Q: What is the target, and where does the binder sit on it?

A: It is a DNA-binding transcriptional regulator of the PadR family. The site spans helices, a loop and strands, mixing nonpolar patches with several arginines.

Q: The target sequence is MLKHQRELFAGLIRIHVLVHASHKDIFGLAMMEELRHHGYRIGPGTLYSLLHGMERAGLLRSRLRMVQRRKRRTYRLTAVGRKALESAKAKVDELHHELHEVQPRQITKLLEPL

The starting design, a 63-residue helical minibinder, is DESLEDELVEAIAERAVIVAESGGDESRYLRSKLRLVADEEGLSDSELERLFARVREAVRRRQ

Backbone model:
Amino acid sequence: MLKHQRELFAGLIRIHVLVHASHKDIFGLAMMEELRHHGYRIGPGTLYSLLHGMERAGLLRSRLRMVQRRKRRTYRLTAVGRKALESAKAKVDELHHELHEVQPRQITKLLEPL
Amino acid sequence: DESLEDELVEAIAERAVIVAESGGDESRYLRSKLRLVADEEGLSDSELERLFARVREAVRRRQ
Repeated sequence: MLKHQRELFAGLIRIHVLVHASHKDIFGLAMMEELRHHGYRIGPGTLYSLLHGMERAGLLRSRLRMVQRRKRRTYRLTAVGRKALESAKAKVDELHHELHEVQPRQITKLLEPL
Repeated sequence: DESLEDELVEAIAERAVIVAESGGDESRYLRSKLRLVADEEGLSDSELERLFARVREAVRRRQ
């Protein structure tokens, strides 16, 4: 993934993480598969760093749990994370409308041509 | 599951080759990334060694 694509998609990937964590606890490899399904190629180092950063920011909280016969680090959405998700949903909805609406460009009239 | 592990192996190997070609420490990179995966996903020592062997083989194929 090119550097500018990584930076452009980083926010979208974080929102994907918040959405999935709002439904159930997540773990790294499962999240990698979900992101792959959505067309994102992300390496394990990048994803784990992103999850760790979201935990440091208070959006997620992790604990060790038995999942599929392994003691994996799972991440759960916090109250702060749920608030962040709701704010992000509003922003995404607005952006979606902007991308899919044809809006006439407002032409600023010049008061005095040259 | 196997498809995802294969992609994990190839992604780590691809990056390790880049690190080595840039004059970096390939072995340190491999140990660091595989430790991270093991800690996050609960790999046993034997599973980690098997994964490490797979990654080193993938690195060899690229060199």

How do they meet, and how are mutants judged?

A: Binder helix 1 lies against target L29, M32, R36 and P44, helix 2 meets target Y48, H52 and the strand around R73, and helix 3 reaches target R70. All structures and binding effects here are computed, from how a structure prediction model rates the interface, and none is measured. Each mutant is compared with the template, the best design so far.

Q: Binder E40 rests against target Y48 and R73, hydrogen bonds to H52 and Y75, and pairs backbone to backbone with R73. What does E40D do?

A: Predicted affinity is about unchanged, so the template stays. The shorter acid keeps those contacts and adds a salt bridge to target R73, while binder V37 replaces L36 against target Y48. Gains and losses may cancel.

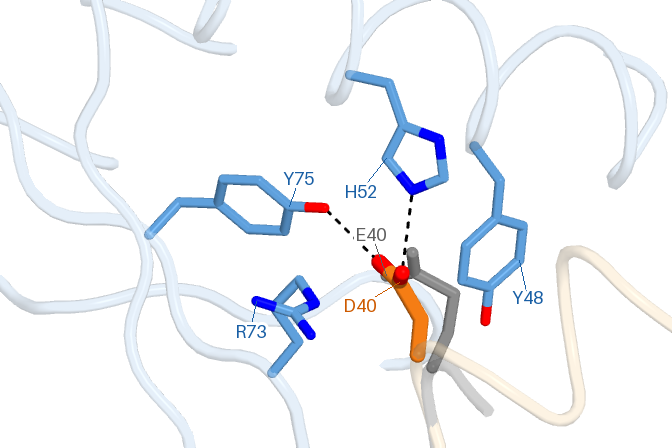
E40D beside target Y48, H52, R73 and Y75, with the old side chain gray, the new one orange and target residues blue. Only one of the repeated predictions is pictured each time, with dashes for its possible hydrogen bonds; the text counts only contacts that most of the models share.

Q: Binder E7 forms a salt bridge with target R36. What about E7N+E40F, which also changes the hydrogen bonding partner of target H52 and Y75?

A: The mutant is far inferior by the score, and the model cannot place it reliably. Losing two acids beside a basic surface may matter, but the effects cannot be separated.

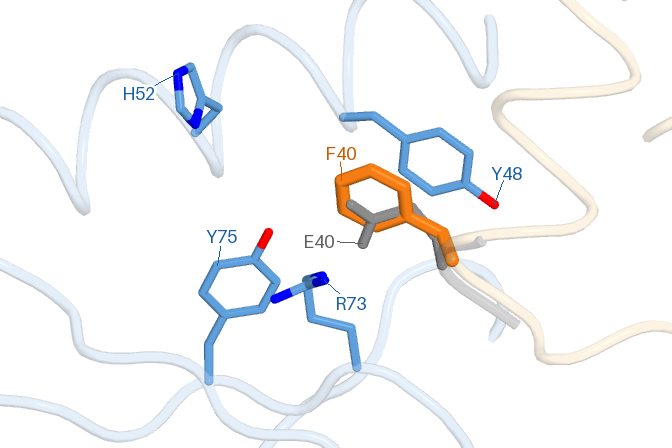
E40F with target Y48, H52, R73 and Y75.

Q: Binder E41 hydrogen bonds to target Y48 and the backbone of G28 and L29, and pairs with R72. How does E7D+E41F fare, with the R36 partner shortened too?

A: Computed binding goes down sharply, and no dependable pose emerges. A phenylalanine side chain cannot make E41's polar bonds, which is a plausible cause, though E7D may contribute.

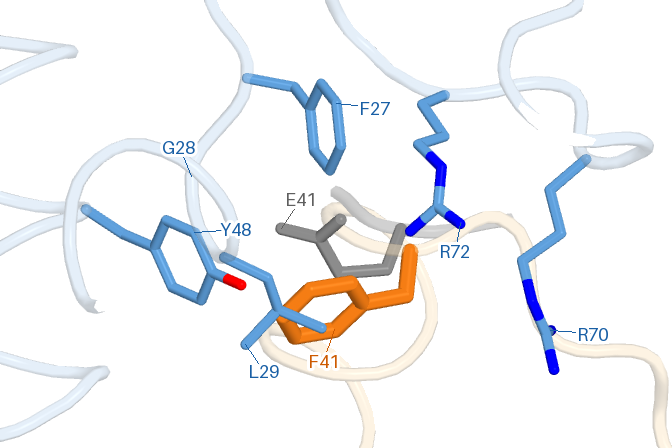
E41F, laid onto the earlier design's pose, near target G28, L29, Y48 and R72.

Q: Binder S3 only grazes target R36, while E40 bonds to target H52 and Y75. What happens with S3E+E40Q?

A: It is predicted to bind much more weakly, and its placement is uncertain. Glutamine is close to glutamate in size but uncharged; whether that or the new acid at position 3 is responsible remains open.

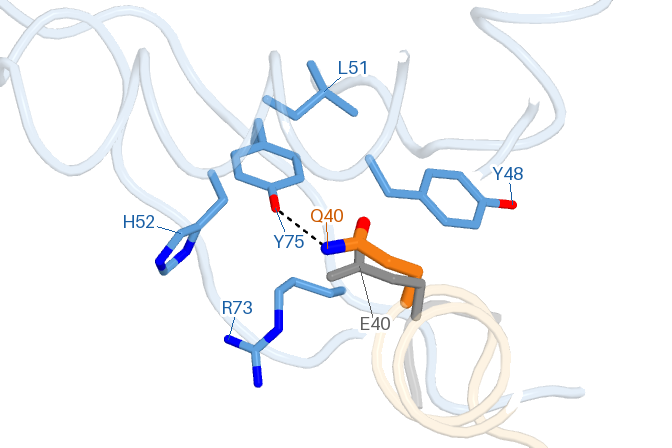
E40Q among target Y48, H52, R73 and Y75.

Q: Binder A11, in helix 1, has no consistent contact with the target. And A11Y?

A: The modelled interaction gets stronger, and this becomes the template. The tyrosine lies along target R41, I42, G43 and P44 and hydrogen bonds to the G43 backbone. It probably covers loop surface that alanine cannot reach. Binder E5 and L43 also pick up contacts with target R70.

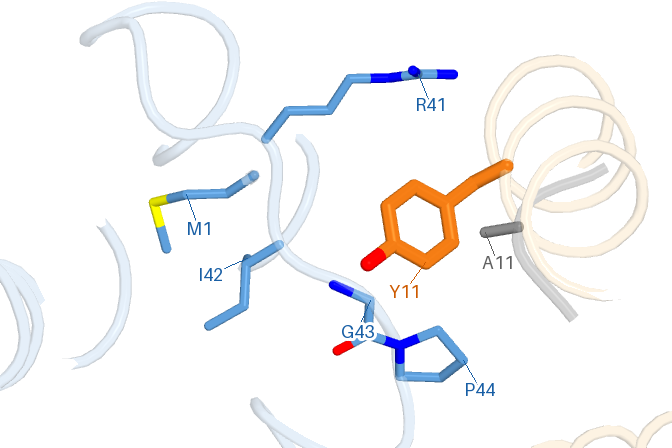
A11Y by target R41, I42, G43 and P44.

Q: In this template, binder E41 bonds to target Y48 and the L29 backbone, and pairs with R72. What does E41D give?

A: Predicted affinity is much lower. Aspartate forms salt bridges with target R70 and R72 but loses both hydrogen bonds. Charge alone seems insufficient here, and glutamate's extra reach is probably what allows those bonds.

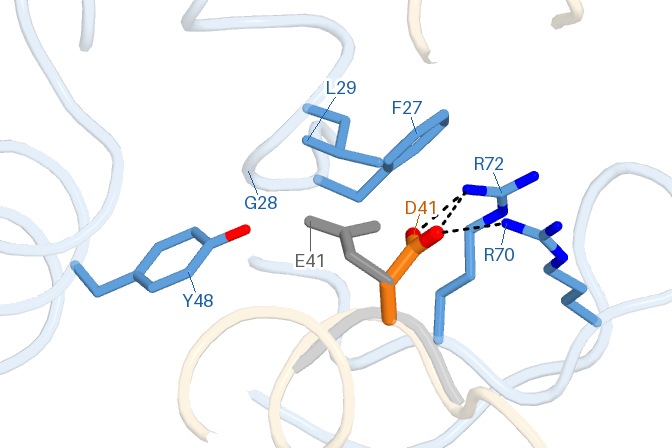
E41D near target G28, L29, Y48, R70 and R72.

Q: Binder E10 makes no lasting target contact, and E47 forms a salt bridge with target R70. What comes of E10Y+E47Q?

A: Computed binding goes down. The tyrosine merely brushes target R41, and the glutamine hardly reaches R70. A salt bridge lost for little in return could explain it, though neither mutation is seen alone.

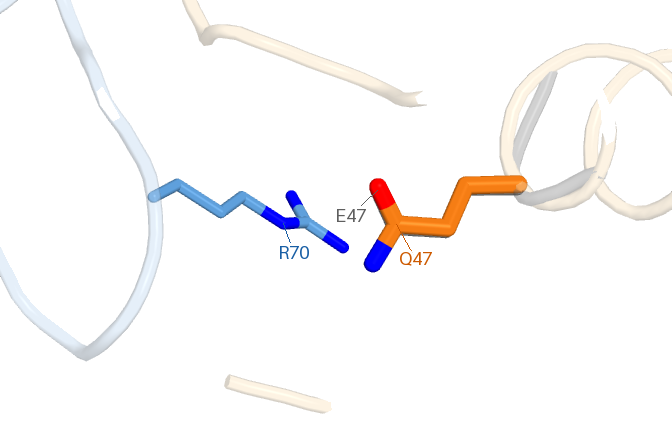
E47Q and target R70.

Q: Binder R15 has no regular partner on the target. How does R15F compare?

A: It is inferior by the score. The ring only skims target G43, and binder E5 loses its salt bridge to target R70, although binder E41 regains packing against target Y48. The phenylalanine apparently finds little to bury itself against.

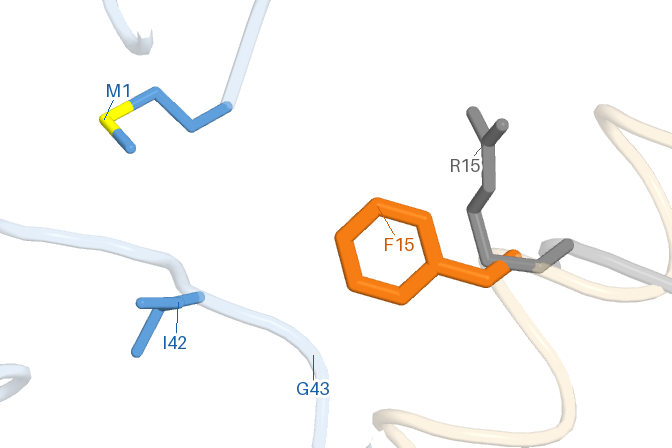
R15F near target M1, I42 and G43.

Q: Binder E14 forms a salt bridge with target R41. What is the effect of E14Y?

A: The modelled interaction gets weaker. The new tyrosine finds no stable contact, and binder Y11 stops touching target R41. The acid may both attract that arginine and hold it against Y11.

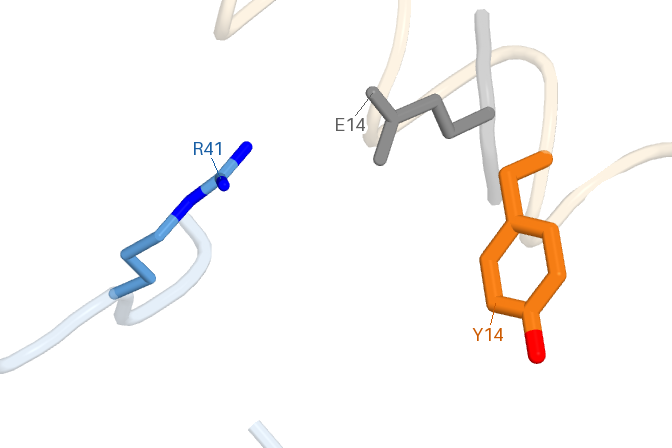
E14Y and target R41.

Q: Binder E5 pairs with target R70, and E7 now simply leans on target R36. What about E5F+E7I?

A: Predicted affinity stays roughly level, and the template is unchanged. The phenylalanine settles against target L29 and R70, and the isoleucine against target E33 and R36. Both mutations could be neutral, or one could offset the other.

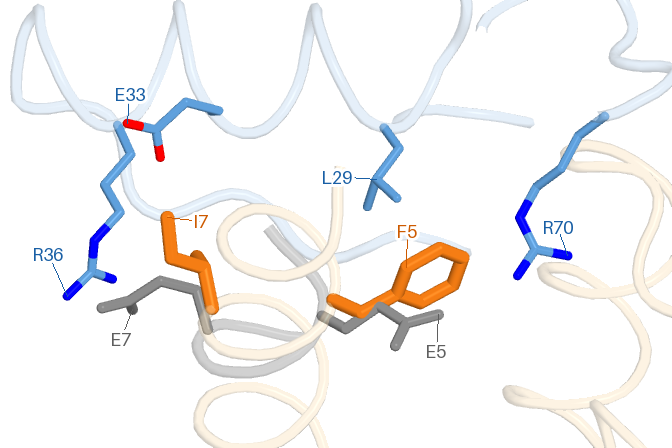
E5F+E7I with target L29, E33, R36 and R70.

Q: Binder E40 still sits among target Y48, H52, R73 and Y75. What does E40K do there?

A: The mutant is predicted to bind far more weakly, with no trustworthy pose. Lysine brings a positive charge close to target R73 and cannot accept hydrogen bonds, so repulsion is a likely factor.

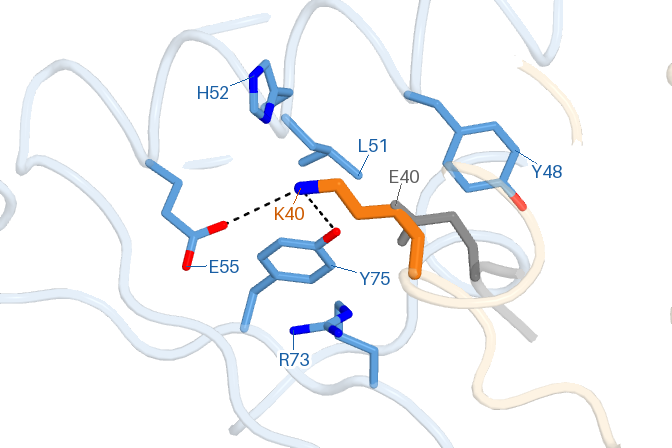
E40K among target Y48, H52, R73 and Y75.

Q: What about E5F alone, replacing the binder acid that pairs with target R70?

A: Computed binding goes up, and E5F joins A11Y in the template. The ring packs against target L29 and R70, while binder D1 takes up a salt bridge with R70. The likely gain is nonpolar contact with the arginine still paired. This suggests that E7I cancels the benefit in the double mutant.

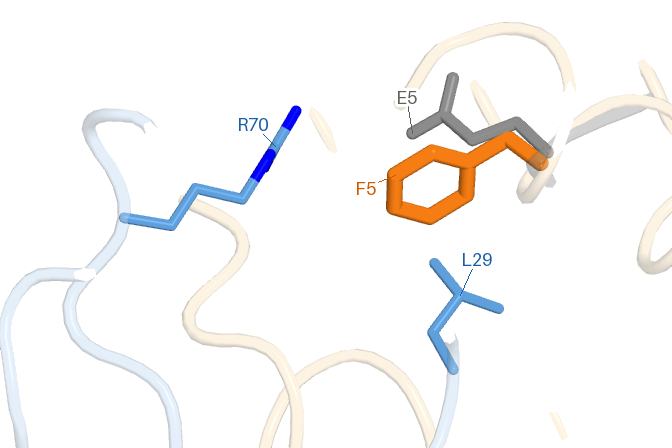
E5F against target L29 and R70.

Q: Binder E40 retains its bonds to target H52, Y75 and the R73 backbone. How does E40D fare in this template?

A: Here it is far inferior by the score, unlike in the starting design. Aspartate again keeps the bonds and adds a salt bridge to target R73, so local contacts do not explain the drop. Elsewhere, binder F5, L8 and L36 lose packing on target R70, L29 and Y48 respectively, and binder R15 nears the like-charged target R6. The shorter side chain may shift the whole binder unfavorably.

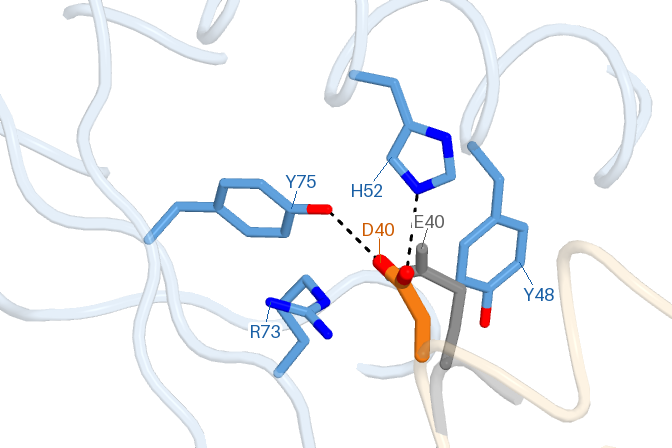
E40D with target Y48, H52, R73 and Y75.

Q: Binder L4 lies against target L29 and E33, and binder K33 just brushes target G45. What does L4Q+K33Q give?

A: Predicted affinity is higher, and both mutations enter the template. Binder Q4 stays against target L29 and hydrogen bonds to R72, while binder Q33 bonds to the backbone of target G45. Binder E41 also regains its bond to target G28, though binder D1 loses its salt bridges. The added hydrogen bonds may account for the gain, but neither mutation can be credited alone.

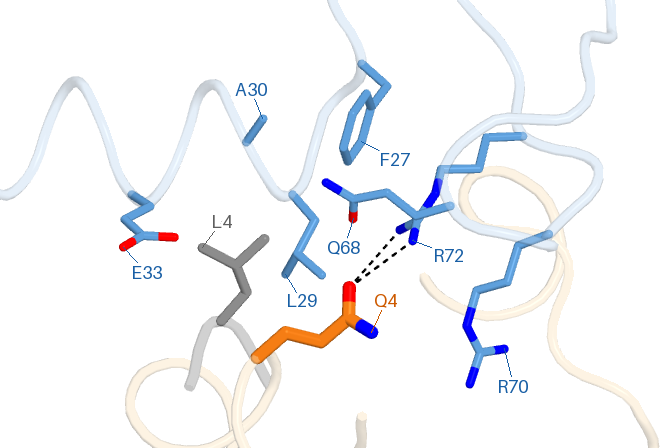
L4Q near target L29, E33, R70 and R72.

Q: Binder E7 rests on target R36. What does E7I do by itself?

A: The modelled interaction gets weaker. Isoleucine touches target E33 as well as R36, but a branched nonpolar side chain may be a poor match for these charged neighbors. The result fits the suspected offset in E5F+E7I.

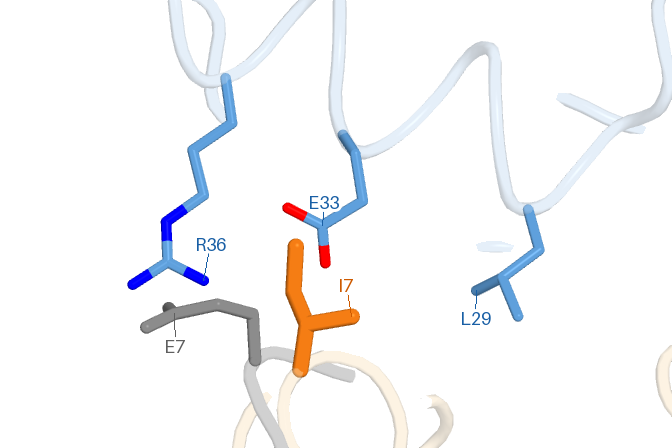
E7I beside target L29, E33 and R36.

Q: And E7Y, at that same contact with target R36?

A: Computed binding hardly moves, so E7 stays. Tyrosine keeps the R36 contact and hydrogen bonds to the backbone of target I42, while binder L8 loses touch with target M32. A charge seems dispensable here, perhaps provided the side chain has a polar tip.

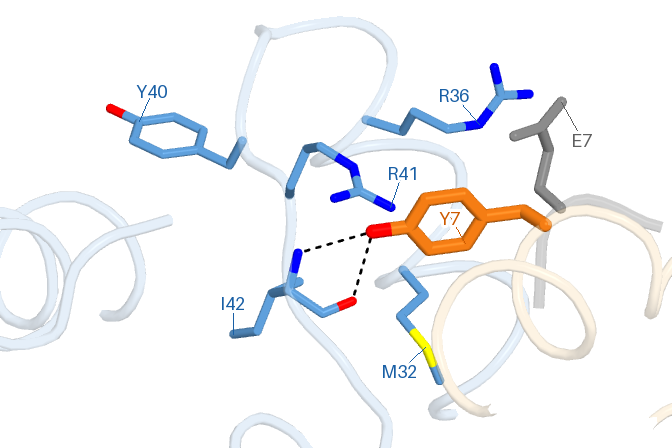
E7Y near target M32, R36, R41 and I42.

Q: Binder E40 packs against target Y48 and R73 and bonds to H52 and Y75. What happens with E40Y?

A: It is about equal by the score and is not carried forward. Tyrosine keeps the packing and the backbone pairing with target R73, but loses the bonds to H52 and Y75. Neither those bonds nor the charge appears essential in this template; the ring's broad surface may compensate.

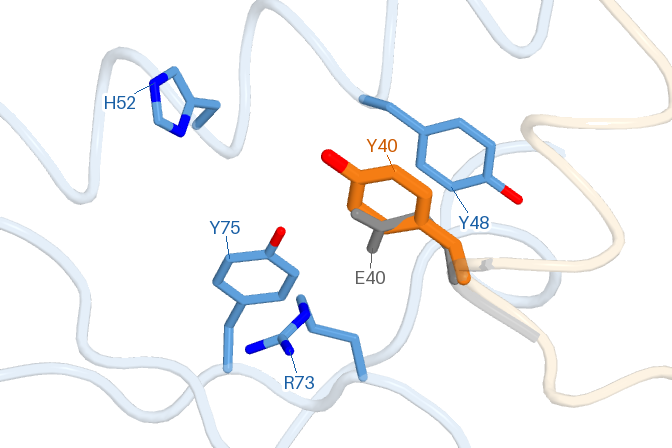
E40Y with target Y48, H52, R73 and Y75.

Q: Which design comes out best overall?

A: The one carrying L4Q+E5F+A11Y+K33Q. It is predicted to bind far more tightly than the starting design, with a confidently modelled interface. Its sequence is DESQFDELVEYIAERAVIVAESGGDESRYLRSQLRLVADEEGLSDSELERLFARVREAVRRRQ

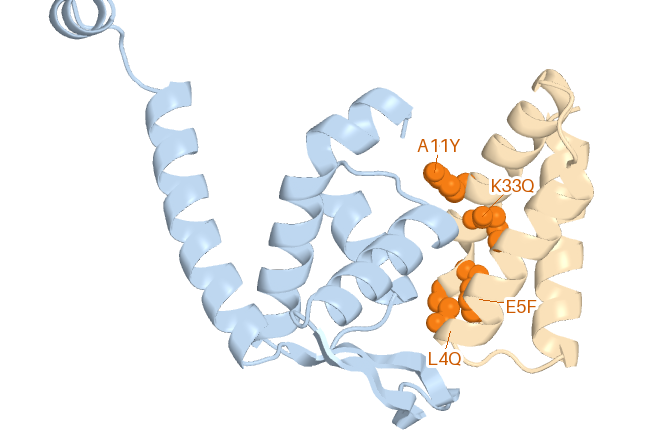
The whole final complex, with the target pale blue, the binder pale orange and side chains that differ from the start as orange spheres.

Q: So what does this target want from a binder?

A: The predictions favor aromatic side chains where there is surface to cover: tyrosine at binder position 11 along the target loop from R41 to G43, and phenylalanine at 5 against target L29 and R70. Binder L8, I12, L36 and V37 supply nonpolar packing around target M32, P44 and Y48. Glutamines at binder 4 and 33 are favored as a pair, bonding to target R72 and the G45 backbone.

They also favor glutamate at binder 41, long enough to reach target Y48 and the G28 and L29 backbone, and at 14 opposite target R41. Keeping it at 47 opposite target R70 looks prudent, on weaker evidence. Binder 7 and 40 each accept glutamate or tyrosine, with 40 pairing its backbone with target R73.

The predictions argue against lysine at binder 40, aspartate at 41, isoleucine at 7, and rings at 14 or 15, where they find little to touch. Aspartate at 40 is also risky: it is neutral in the starting design but very costly once Y11 and F5 are present.